The starting design was a 78-residue minibinder set against the structural protein MipA from Gammaproteobacteria. Everything said here about structures and binding was computed rather than measured.

Target sequence: MQSSFTAARCLDTAAIRRAASTLTIIGLALPLTALATGKQADDDSFWEIGLGVVSSQEAYTGMDSDIMPLPIVAFENRYIQLSGPELALKLPSYEFSDSNEFNFSIFGRYDFLGYEEGDAHILDGMEGRDGGFWAGFKTEWQNSFADISAEFATEAAGDSKGSSFNLAIEKTWLFKENFMLTPRLTANWLDSHYIDYYYGVRKNEVTVGRGYYNGKTGFNVEVGVLGGYVFEQKHFVLLDVGITSLASEIKDSPLVDSSTESSIAFGYLYRF

Starting binder: MSEKEKKIKEILEKWLKLGEKGERRSLNHALLREALALSDDPEIKRRLRRVLRMPDNPMNDFEAVRIIKEIVEELERR

Folding the sequences together gives this model.
């Protein structure tokens, strides 16, 4: 299901990193209210709340990196996982040895992607682009070497109507009972609807400095690492850094002059 | 400490050592199930079941290690 810490997944999701550029942070306060009034089961439920900051550099020409505060809400038991804007339902797992397990889930997630006119000079005269609600399924192979996951998602409600496929490998090391380190490598395929919506330039958006562009299917590759420290068994300090090598189909956009995107996030969580 | 409790302690110490060797404790349920099957103490069984039911993530591994260490320490005091 997940090899990484639930709250770390909140910091590490593409939706949260990209949400820093939209300036819209929608916490999942309703689930927190339910969690706060729920009985803490001896063996069933794990929940955290906290606060973090994210700084990300997007690839749009001239777009400034912003530092964004964000609330962090995480909950997990055997049946569900809540990680910021993502809610997953866990399906039955398959354990074919003591060191090998396949996990399956379906999920819904809000992605805070997009931009508005005025976010950068290159975007002047562009219609705004918004995020949307995505749904999909994930499978994860956990073994003694690493965690390998595959995710298919499609935008169920929103304007892009895109689809994506993601492959990831990560491994968590724990040191001295209070430090963790999780490097990751991710390949993310994005279909033409996705890339056209976010990086395309429509005929009515053409200017002297910005030509017509119809986006095509491409893939991104990300390398990142999550580090964590546990204090008194309930306090968690997290640092995440990532850099993404952009698909050529994104780099070819008139809106983009960078070959990479990067992010850094810092968070503090409390586990009930 | 009874002979069952000594065996339970040995099993749990083995589980704890998995992390020292870089192995994933959270996927090694067989040792915990063996200890659970041997245990007659309802509180120890409850704690072992809690560890077995934890979702696999790093935060839960820290908690699982704490719980198992507490069981070992309690068994040593008997």

The binder's fourth helix laid Pro58, Met59 and Phe62 on a largely hydrophobic surface that included MipA's Phe5, Leu174, Met180 and Phe236. Two binder loops and the third helix made further contacts, many of them polar. Each mutant was built on the best design so far, the incumbent.

Together, L27Q, N60D and K69R appeared to impair predicted binding, and no reliable pose emerged. In the incumbent, binder Leu27 rested against MipA's Gln142, Asn60 hydrogen-bonded to its Arg271, and Lys69 paired with its Glu177. The loss could not be assigned to any one change.

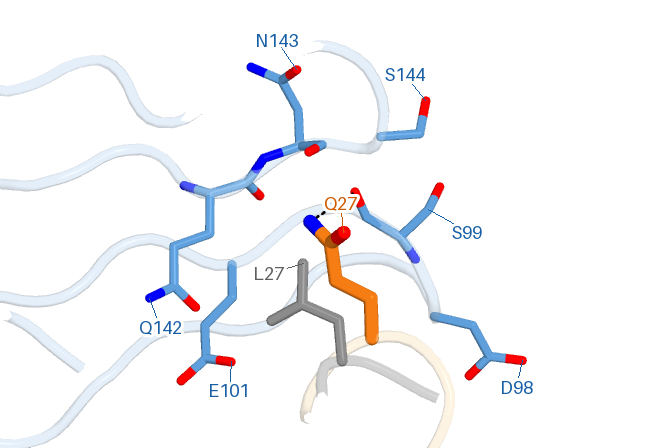
L27Q near MipA's Ser99, Gln142 and Asn143, with the old side chain gray, the new one orange and target residues blue. Here and below, any dashes link polar atoms that lie close in one sampled model; some don't hold up in repeat predictions, and the text doesn't count them.

Swapped into the fourth helix, D61E and R66E boosted predicted binding and were carried forward. Glu61 kept the contact with MipA's Leu174, while Glu66 only grazed its Gln233. The binder's unchanged Glu63 gained a salt bridge to MipA's Arg271, so the benefit may have been indirect.

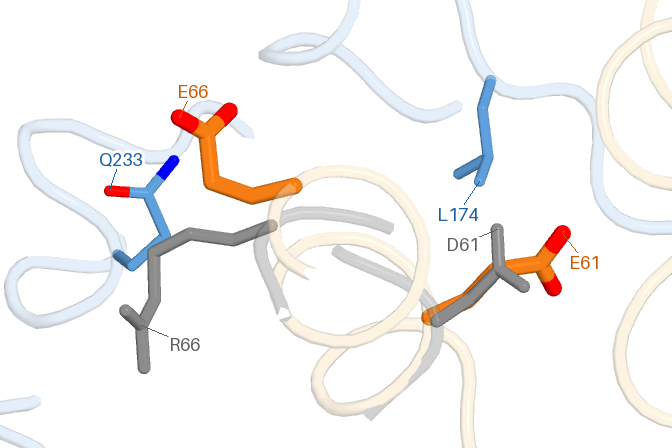
R66E and D61E with MipA's Gln233 and Leu174.

For this binder, H29N with P55R severely hindered predicted binding, leaving no dependable pose. Both were loop positions: His29 had hydrogen-bonded to MipA's Glu95, and Pro55 had nestled against its Phe46, Glu76 and Asn77. Trading a rigid proline for a long, charged arginine may have unsettled that fit, though H29N could also have contributed.

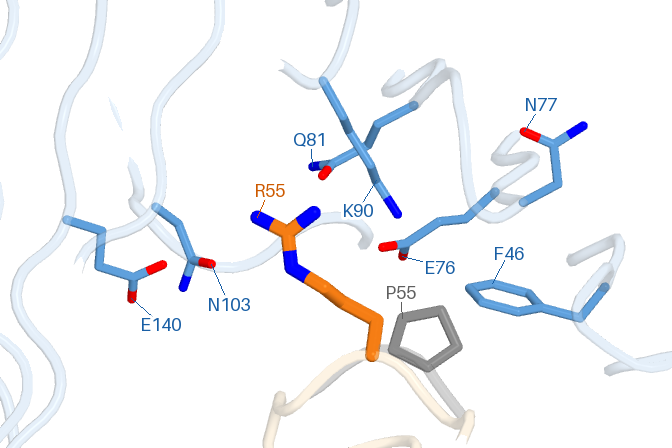
P55R with MipA's Phe46, Glu76 and Asn77.

Checked in silico, R24G with R53E looked like a downgrade. Glycine removed the binder loop's salt bridge to MipA's Asp147. In the third helix, Glu53 gave up arginine's bridges to the target's Asp43 and Asp44 and put negative charge beside the latter. A new bridge to MipA's Arg78 apparently could not compensate.

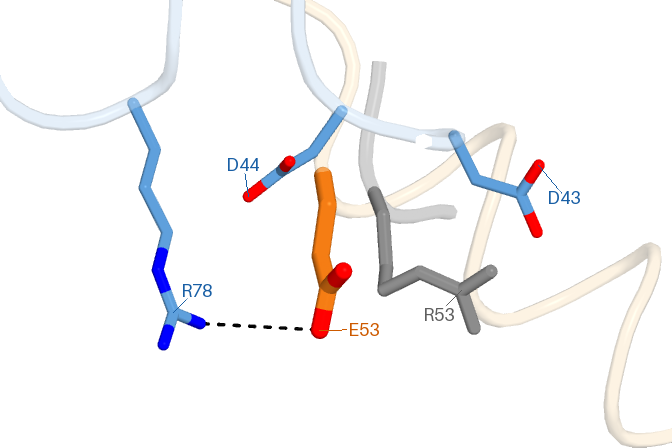
R53E with MipA's Asp43, Asp44 and Arg78.

The modeled complex suggested that R24H, M54I and M59I loosened binding. His24 still touched MipA's Asp147 but formed no salt bridge, a plausible cost. The isoleucines met the same partners as the methionines, the target's Phe46 and Phe236, so their contacts explained little.

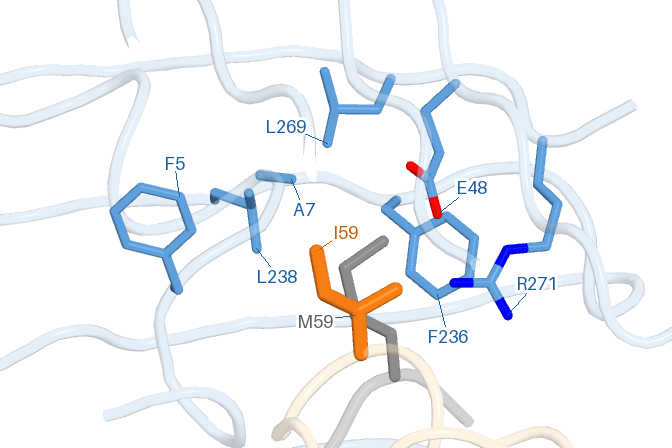
M59I with MipA's Phe5, Phe236 and Leu238.

The R24Y and N60M mutant was predicted to bind far worse than the incumbent, and its pose was uncertain. Tyrosine lacks the charge that paired with MipA's Asp147, and methionine is a poor substitute for an amide hydrogen-bonding to its Arg271. Either loss could have mattered.

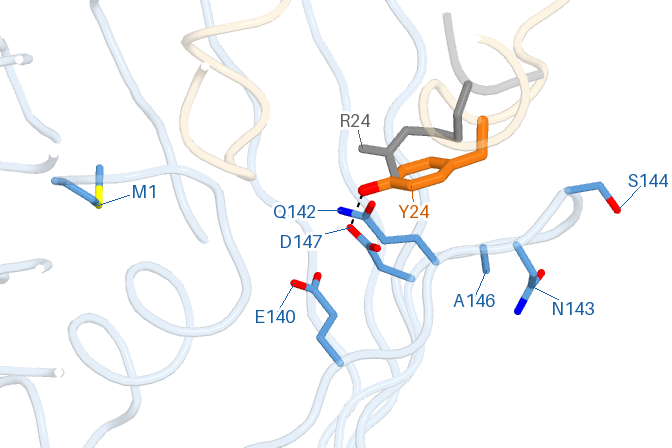
R24Y with MipA's Gln142, Ser144 and Asp147.

E23Y with A30T appeared to weaken modeled binding. The loop's Tyr23 lay against MipA's Ser144 just as glutamate had, and Thr30, in the second helix, added a hydrogen bond to the target's Asp98. These contacts did not account for the decline.

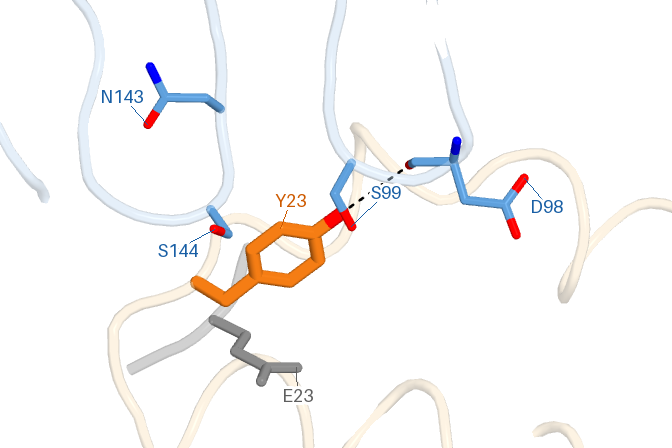
E23Y with MipA's Asn143 and Ser144.

Introducing A30P and D56N strengthened predicted binding, making this mutant the incumbent. Pro30 packed against MipA's Asp98, and the loop's Asn56 hydrogen-bonded to its Gln142; their predecessors had only brushed those residues. A neutral amide may suit this acidic neighborhood better than aspartate.

The pose also shifted. Binder Arg24 left MipA's Asp147 to lie on its Thr172, Gly22 made a backbone hydrogen bond with its Leu174, and Glu23 paired with its Lys171.

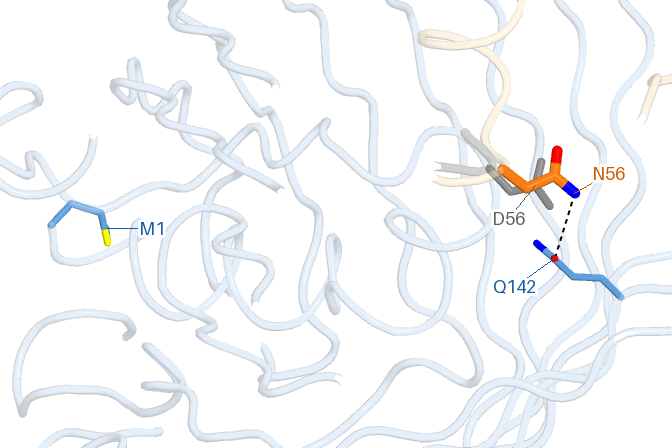
D56N with MipA's Met1 and Gln142.

S26R with F62Y hindered binding in the prediction. The loop's Arg26 gained salt bridges to MipA's Glu95 and Glu101, well beyond serine's reach. Tyr62, however, lost phenylalanine's packing with the target's Met180 and Phe236 while hydrogen-bonding to the backbone of its Phe179. The hydroxyl may have pulled the ring from its hydrophobic seat.

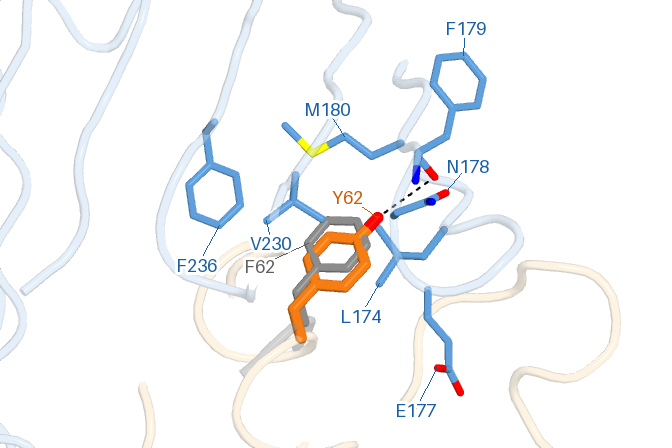
F62Y with MipA's Leu174, Phe179, Met180 and Phe236.

Computationally, E23K, S26K and M59F looked like an upgrade, and all three were kept. Lys23 lost the bridge to MipA's Lys171 and found no steady partner. Lys26 bridged to the target's Glu95 and Glu101 and hydrogen-bonded to the backbone of its Ser97 and Asp98, much as arginine had.

Phe59 retained methionine's contact with MipA's Phe236 and traded its Glu48 and Leu269 for Phe5, Met180 and Leu238. Charge pairing and aromatic packing could both have helped, but neither was tested alone.

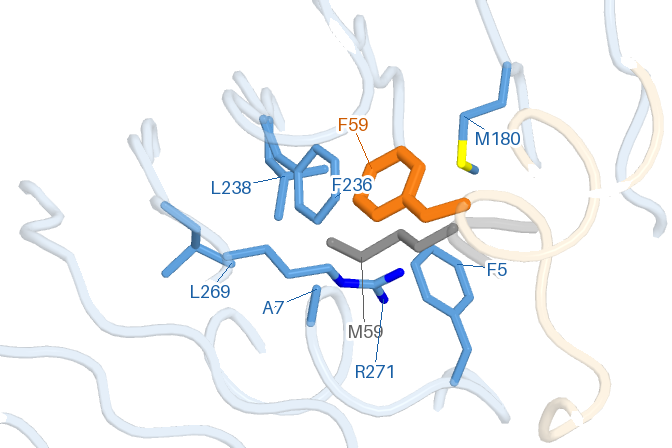
M59F with MipA's Phe5, Met180, Phe236 and Leu238.

Modeling suggested that R50E with F62R loosened binding, and the binder adopted a different pose. In the third helix, Glu50 touched MipA's Phe46 but lost arginine's hydrogen bond to the backbone of its Asp43. Arg62 paired with the target's Glu177 and left Phe179, Met180 and Val230, probably a poor exchange for hydrophobic packing.

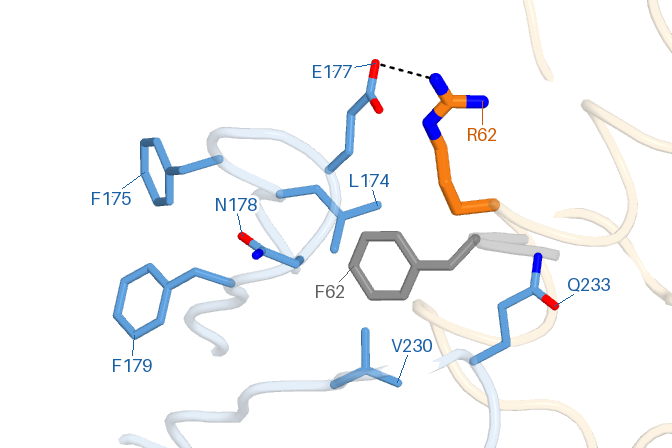
F62R with MipA's Leu174, Glu177, Phe179 and Val230.

The F62M and E63D mutant was a weaker predicted binder than the incumbent. Met62 kept phenylalanine's partners, though a flexible chain may fill the space less well than a ring. The shorter Asp63 lost both the salt bridge to MipA's Arg271 and the backbone hydrogen bond to its Gln233.

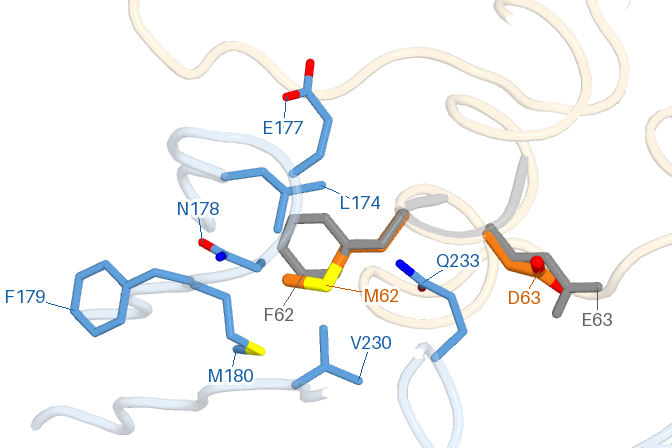
F62M and E63D with MipA's Leu174, Met180, Val230 and Gln233.

P58D, F59Y and N60K appeared to impair predicted binding drastically, with no trustworthy pose. They put charges and a hydroxyl at the start of the fourth helix, where nonpolar side chains had covered MipA's Phe5 and Met180. Lysine also brought positive charge where asparagine had met the target's Arg271, inviting repulsion.

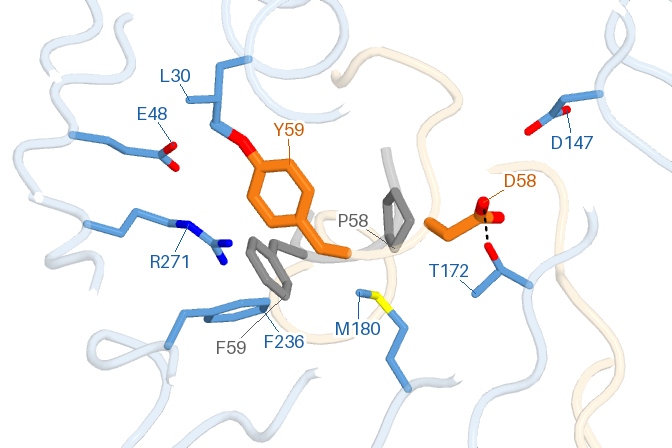
F59Y and P58D with MipA's Thr172, Met180 and Phe236.

Swapped into the incumbent, N57G and V65L reduced predicted binding. Leu65, in the fourth helix, packed more fully against MipA's Glu177 than valine had. Gly57 lost asparagine's contact with the target's Phe5 and its hydrogen bond to Glu76, and may have left the loop too flexible.

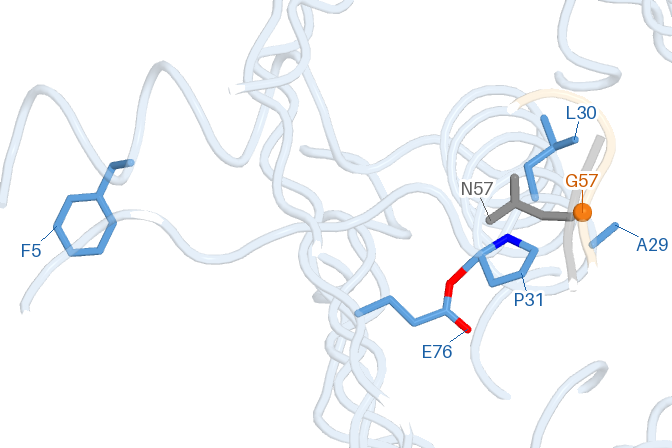
N57G with MipA's Phe5, Pro31 and Glu76.

The best design therefore carried E23K, S26K, A30P, D56N, M59F, D61E and R66E. It was predicted to bind far better than the starting design, with a confidently modeled interface.

Final binder: MSEKEKKIKEILEKWLKLGEKGKRRKLNHPLLREALALSDDPEIKRRLRRVLRMPNNPFNEFEAVEIIKEIVEELERR

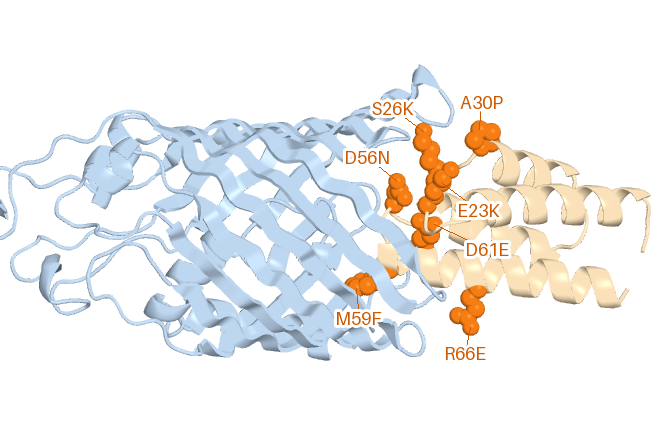
The final complex, with MipA pale blue, the binder pale orange and side chains that differ from the start as orange spheres.

The predictions favored a nonpolar core of binder Pro58, Phe59 and Phe62 against MipA's Phe5, Leu174, Met180, Val230 and Phe236, with Pro55 resting on its Phe46. Around that core, they favored binder amides at 56, 57 and 60, facing the target's Gln142, Glu76 and Arg271. Charges suited the rim: binder Lys26 by MipA's Glu95 and Glu101, a full-length Glu63 reaching its Arg271, and arginines at 50 and 53 toward the acidic loop around its Asp43.

Changes always came in groups, so these preferences remain inferences. On that evidence, the predictions argued against charges or hydroxyls in the core, shortening the side chains at 57 and 63, and replacing Arg24 or Phe62. Replacing Asn60 looked especially risky, since every mutant that did so lacked a reliable pose.